Target, a CENP-V/GFA domain-containing protein: MESLPEAHPQEDIYEGGCACGALRFRAQGVPKRVGLCHCMTCRRIHGSAFGSYAIYEHDDVEWSGATQAWLSSELGRRHFCPVCGSVAYMEYGDRSEIDMPLGAFDQTGIFEPTYELYCCRKEPWLPRGVRTEFDMDRD

Starting design, a 73-residue minibinder: QLLKDFVFSDKDIKKIVKKIIKFRAGGDPSAFKDKSEEELQDIIKKVMGDNFTKAELKNMAKVFIKYVKENAQ

The site on the target included a loop bearing Glu74 and Leu75, an acidic stretch from Asp135 to Asp139 surrounding the hydrophobic Met136, and a patch formed by Cys39, Met40, Thr41, Tyr118, Cys120 and Arg121. All structures and effects on binding described here were computed, not measured. Each step edited the baseline, meaning the best binder up to that point.

Step 1 was Phe23Lys/Glu56Asp/Met60Tyr. Phe23 had rested against target Glu74 and Leu75, Glu56 had paired with target Arg121, and Met60 had touched target Met136. The variant underperformed severely in silico. It could not be placed reliably on the target, leaving the cause unresolved.

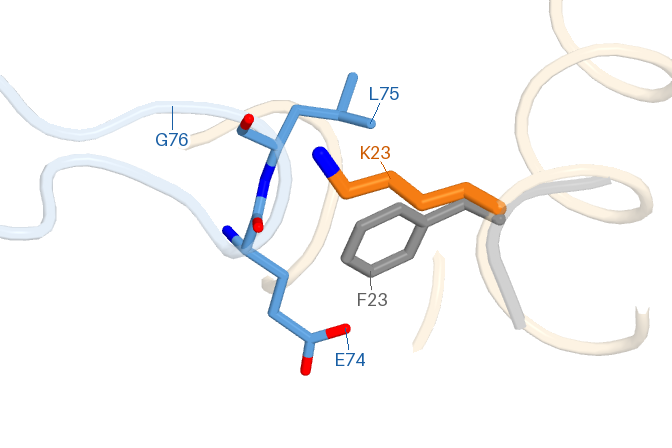
Phe23Lys overlaid on the earlier pose near target Glu74, Leu75 and Gly76, with the old side chain gray, the new one orange and target residues blue. These views use one predicted model apiece and draw its polar contacts as dashes; the text goes by what most predictions agree on, which may be fewer bonds.

Step 2, Arg24Asn, replaced an arginine salt-bridged to target Glu74. It underperformed the baseline by a wide margin. Asn24 offered Glu74 only a hydrogen bond, and binder Lys15 lost its packing against target Asp139. Although binder Lys46 gained a bridge to Glu74, a long, positive side chain at position 24 appeared to matter.

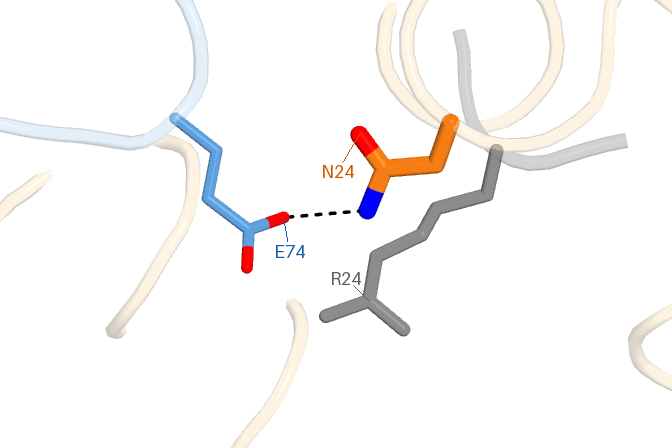
Arg24Asn beside target Glu74.

Step 3 was Leu3Gln/Phe23Lys/Gly49Ala. Leu3 had lain against target Met40 and Arg121, Phe23 against target Glu74 and Leu75, and Gly49 had grazed target Ser72 and Ser73. The combination greatly underperformed and gave no dependable pose. Phe23Lys, shared with step 1, was a plausible cause but was not isolated.

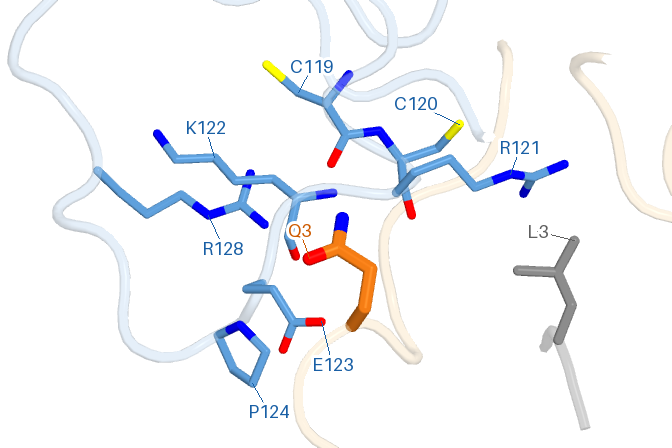
Leu3Gln overlaid on the earlier pose, with target Cys119 through Pro124 and Arg128.

In step 4, Gln1Gly/Leu2Met/Phe23His changed two residues without stable target contacts, along with the ring lying on target Glu74 and Leu75. This design outperformed the start in silico and became the baseline. His23 kept the packing and added a hydrogen bond to Glu74, while Met2 brushed target Arg44. A polar ring probably suited this partly charged, partly hydrophobic surface, though the three edits shared the credit.

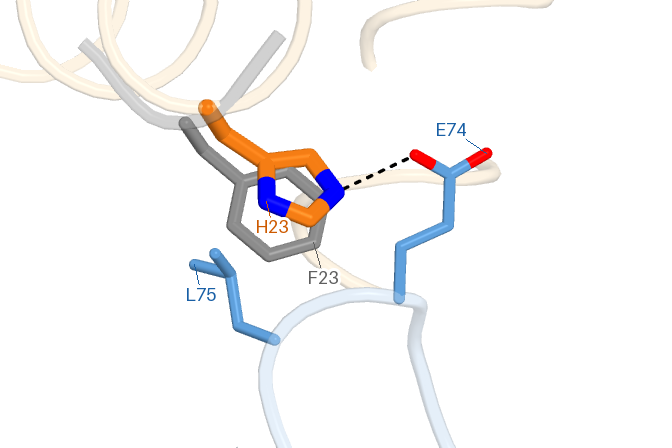
Phe23His with target Glu74 and Leu75.

Step 5, Asn51Arg, altered a loop residue that touched target Cys39 and hydrogen-bonded to target Met40, Thr41 and Arg121. The variant roughly matched the baseline and was not kept. Arg51 lost the bonds to Met40 and Thr41 and approached the like-charged target Arg78, but retained the Cys39 contact and its backbone bond to Arg121. New packing, including against target Tyr118, may have compensated.

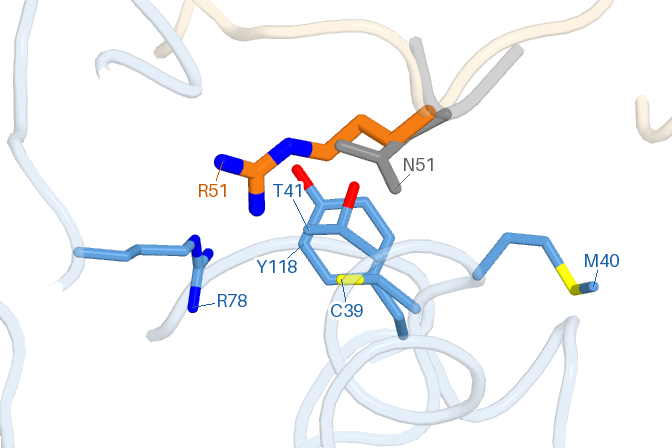
Asn51Arg among target Cys39, Met40, Thr41, Arg78 and Tyr118.

Step 6, Phe6Asn/His23Tyr/Phe52Leu, changed three rings: Phe6 on target Cys120 and Asp135, His23 on target Glu74 and Leu75, and Phe52 on target Tyr118. It underperformed heavily. Tyr23 still packed and bonded to the Glu74 backbone, but Asn6 kept only Cys120 and Leu52 lost Tyr118. Reduced aromatic packing in the binder's loops was a likely contributor.

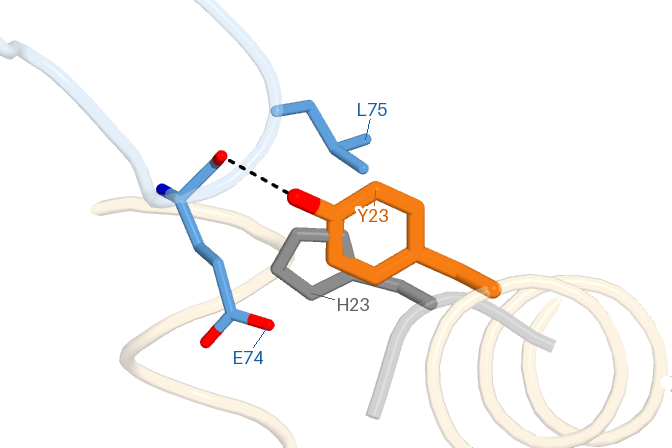
His23Tyr with target Glu74 and Leu75.

Step 7, Leu3Pro, replaced the leucine lying against target Met40 and Arg121. The edit outperformed the baseline in silico and was carried forward. Pro3 had no persistent target contact in this model, while binder Asp12 gained packing on target Met136. Proline may have restrained the N-terminal loop, but the contacts gave no clear explanation.

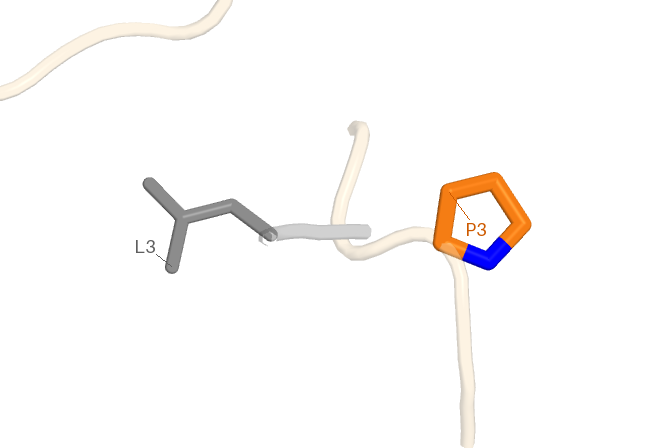
Leu3Pro, with the old binder overlaid on the new pose and no target residue near enough to draw.

Step 8 was Phe6His/Thr53Pro/Lys69Ala. Phe6 had contacted target Cys120 and Asp135, Thr53 had skimmed target Arg121, and Lys69 had no regular partner. The result underperformed by a large margin. His6 kept both contacts and added a hydrogen bond to Asp135, and the other two positions engaged the target no differently, so the contacts did not explain the loss.

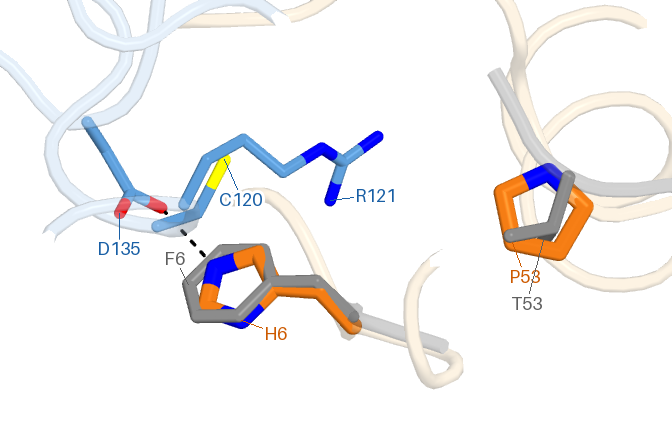
Phe6His/Thr53Pro near target Cys120, Arg121 and Asp135.

Step 9, Phe6His/Asp50Asn/Thr53Pro, repeated two of those edits and changed an aspartate in faint contact with target Met40, Thr41 and Arg44. It too greatly underperformed. His6 behaved as before, Asn50 grazed target Ser72, and Pro53 settled against target Arg121. A more polar ring at position 6 or a constrained backbone at 53 could have accounted for both results.

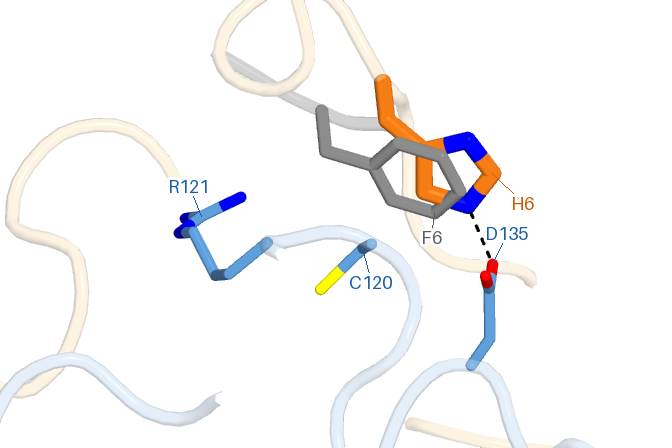
Phe6His with target Cys120, Arg121 and Asp135.

Step 10 was Lys15Arg/Lys19Trp/Val47Arg. Lys15 and Lys19 had formed salt bridges with target Asp139 and Asp137, respectively, and Lys19 and Val47 had both touched target Leu75. In silico, the variant underperformed sharply. Arg15 kept its bridge, Trp19 retained only the packing, and Arg47 left Leu75 to pair with target Glu74. Binder His23 lost its hold on Glu74 and Leu75, suggesting that the bulkier residues had crowded it out.

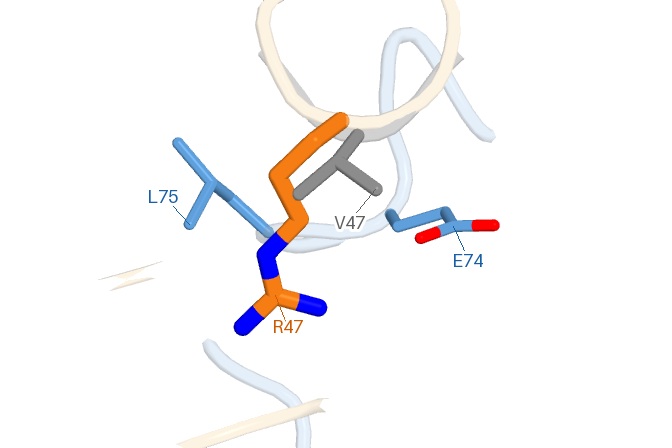
Val47Arg beside target Glu74 and Leu75.

Step 11, Phe6Ser/Lys15Arg/Lys46Phe, changed the ring on target Cys120 and Asp135, the lysine paired with target Asp139, and a residue bonded backbone to backbone with target Glu74. It underperformed the baseline. Ser6 traded its packing for a hydrogen bond to target Arg121, Arg15 touched Asp139 without a salt bridge, and Phe46 preserved the backbone bond. The missing ring or ion pair may have been responsible.

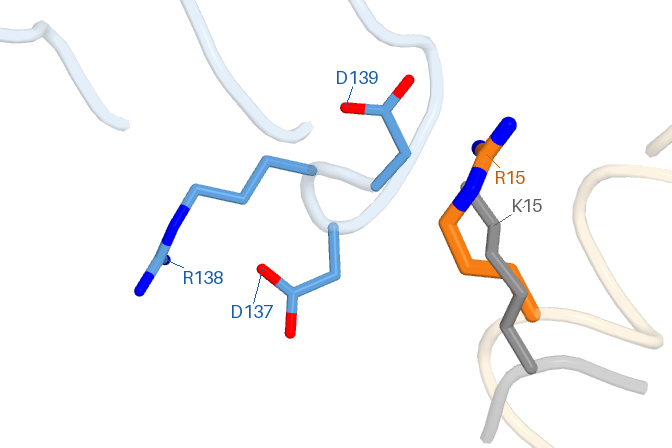
Lys15Arg with target Asp137, Arg138 and Asp139.

Step 12 was Phe6Leu/Lys19Glu/Arg24Phe. Phe6 had sat on target Cys120 and Asp135, while Lys19 and Arg24 had paired with target Asp137 and Glu74. The design underperformed drastically, and its position on the target was uncertain. Removing positive charge opposite acidic residues, and reversing it at position 19, plausibly contributed.

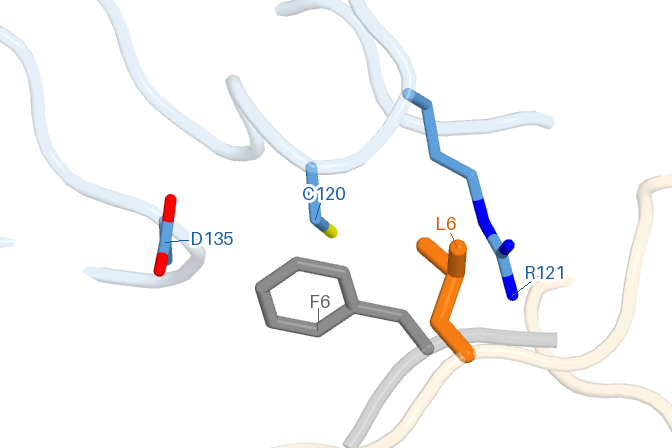
Phe6Leu near target Cys120, Arg121 and Asp135.

Step 13, Ile16Leu, altered a first-helix residue that leaned on target Met136. The variant outperformed the baseline in silico and replaced it. Leu16 kept that contact, and binder Lys15 gained a hydrogen bond to the backbone of target Arg138. Leucine branches farther from the backbone and favors helices more than isoleucine does, which may have seated this helix better.

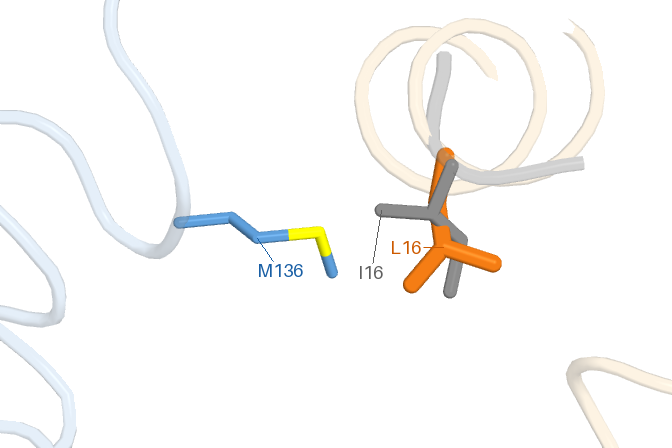
Ile16Leu beside target Met136.

Step 14 was Phe8Val/Val47Asn/Asn51Asp. Phe8 had packed against target Cys120 and Met136, Val47 against target Leu75, and Asn51 had bonded to target Met40, Thr41 and Arg121. It underperformed severely, with no trustworthy pose. Lost hydrophobic surface and aspartate's inability to donate side-chain hydrogen bonds were both possible causes.

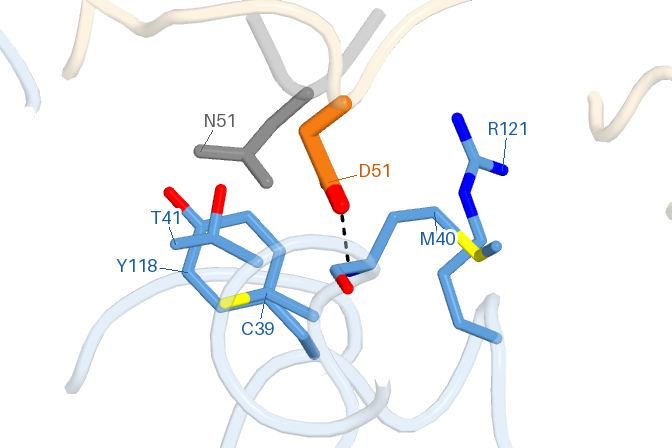
Asn51Asp among target Cys39, Met40, Thr41, Tyr118 and Arg121.

Step 15, Phe8Met, changed only the ring spanning target Cys120 and Met136. This edit underperformed in silico. Met8 reached Met136 but not Cys120, suggesting that a flexible chain covered the surface less well than a broad ring.

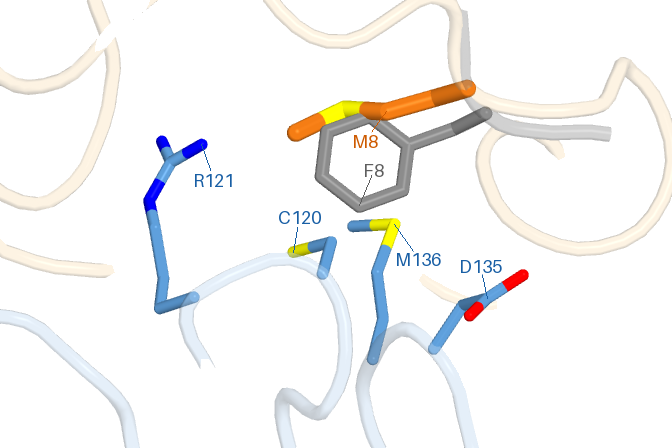
Phe8Met with target Cys120, Arg121, Asp135 and Met136.

Step 16, Phe8Ile, put a branched side chain in place of the same ring. It underperformed by a wide margin. Ile8 also touched only target Met136, and in addition binder Asp12 lost Met136 and binder Lys15 lost its bond to target Arg138. The shorter, stiffer residue seemed to disturb the neighboring helix as well.

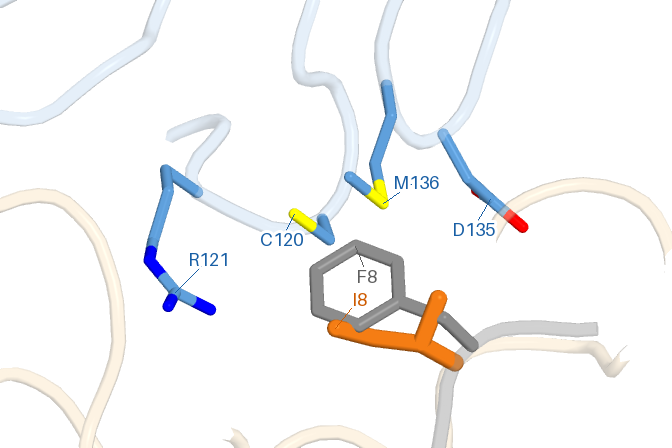
Phe8Ile with target Cys120, Arg121, Asp135 and Met136.

In step 17, Asp12Gln replaced an aspartate resting on target Met136. The variant underperformed the baseline. Gln12 made only glancing contact with target Asp135 and Met136, so lost packing may have outweighed any benefit of removing a negative charge near this acidic stretch.

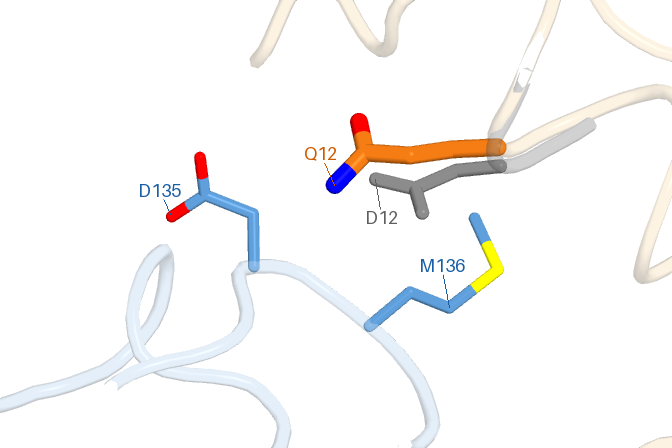
Asp12Gln beside target Asp135 and Met136.

Step 18 was Asp12Gln/Arg24Lys/Phe52Leu. Asp12 had touched target Met136, Arg24 had paired with target Glu74, and Phe52 had covered target Tyr118 and Met136. Together the edits underperformed heavily. Gln12 bonded to target Asp135 and Lys24 kept the salt bridge, but Leu52 lost both partners, binder His23 lost Glu74, and binder Lys19 lost target Leu75. As in step 6, Phe52Leu was a suspect without being isolated.

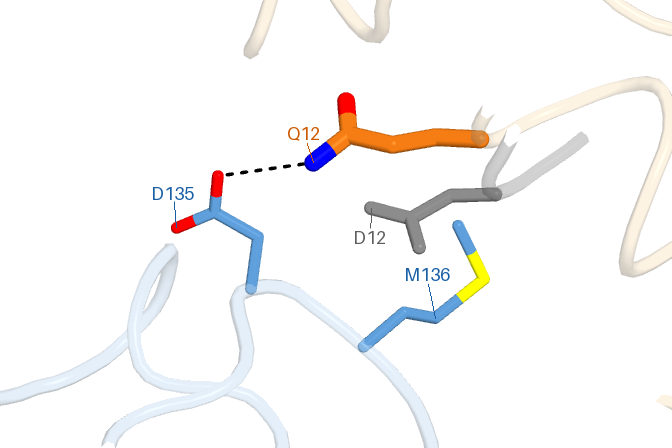
Asp12Gln with target Asp135 and Met136.

Step 19, Lys46Ser, shortened the residue whose backbone bonded to that of target Glu74. It performed about level with the baseline in silico and was not adopted. Ser46 kept that bond and added packing and a hydrogen bond to Glu74, suggesting that the backbone mattered more here than the side chain.

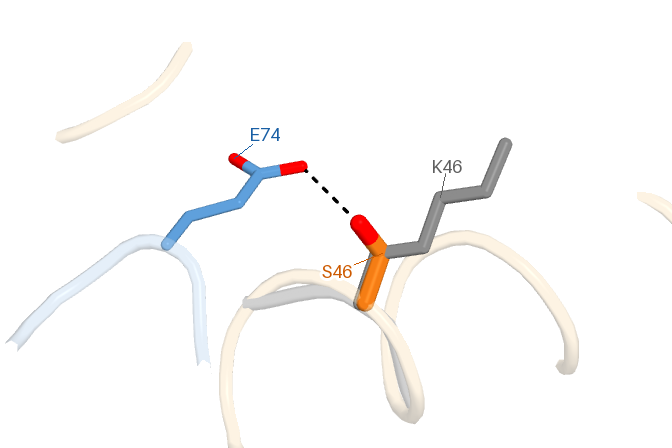
Lys46Ser beside target Glu74.

The best design came from step 13 and carried Gln1Gly/Leu2Met/Leu3Pro/Ile16Leu/Phe23His. It far outperformed the start in silico, with a confidently predicted interface. In this model, binder Lys11 also paired with target Asp139, and Pro3 lay against target Met40 and Arg121, unlike in step 7.

Final design: GMPKDFVFSDKDIKKLVKKIIKHRAGGDPSAFKDKSEEELQDIIKKVMGDNFTKAELKNMAKVFIKYVKENAQ

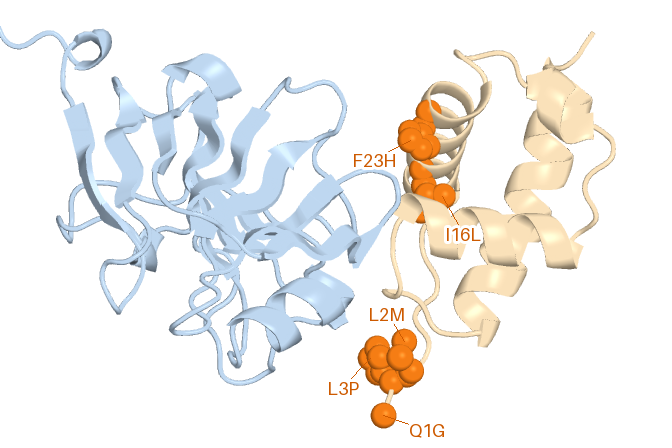
The whole final complex, with the target pale blue, the binder pale orange and side chains that differ from the start as orange spheres.

Overall, the predictions favored hydrophobic cover for target Tyr118, Cys120 and Met136, supplied by binder Phe6, Phe8, Leu16 and Phe52, with Asp12 alongside. Single edits supported Phe8, Asp12 and Leu16, as well as Pro3 in the N-terminal loop, whereas the case for Phe6 and Phe52 rested on combined edits. Opposite target Asp139, Asp137 and Glu74, the favored designs placed positive side chains at binder positions 15, 19 and 24. They met target Glu74 and Leu75 with a polar ring at binder position 23, hydrophobic residues at 47 and 48, and a backbone hydrogen bond from 46. Binder positions 46 and 51 tolerated serine and arginine, respectively, with their backbone bonds intact.

The predictions disfavored replacing binder Phe8 with methionine or isoleucine, Arg24 with asparagine, or Asp12 with glutamine. Less certainly, because the edits came in groups, they argued against lysine at binder position 23, proline at 53, loss of phenylalanine at 6 or 52, and bulkier or differently charged residues at 19 and 47.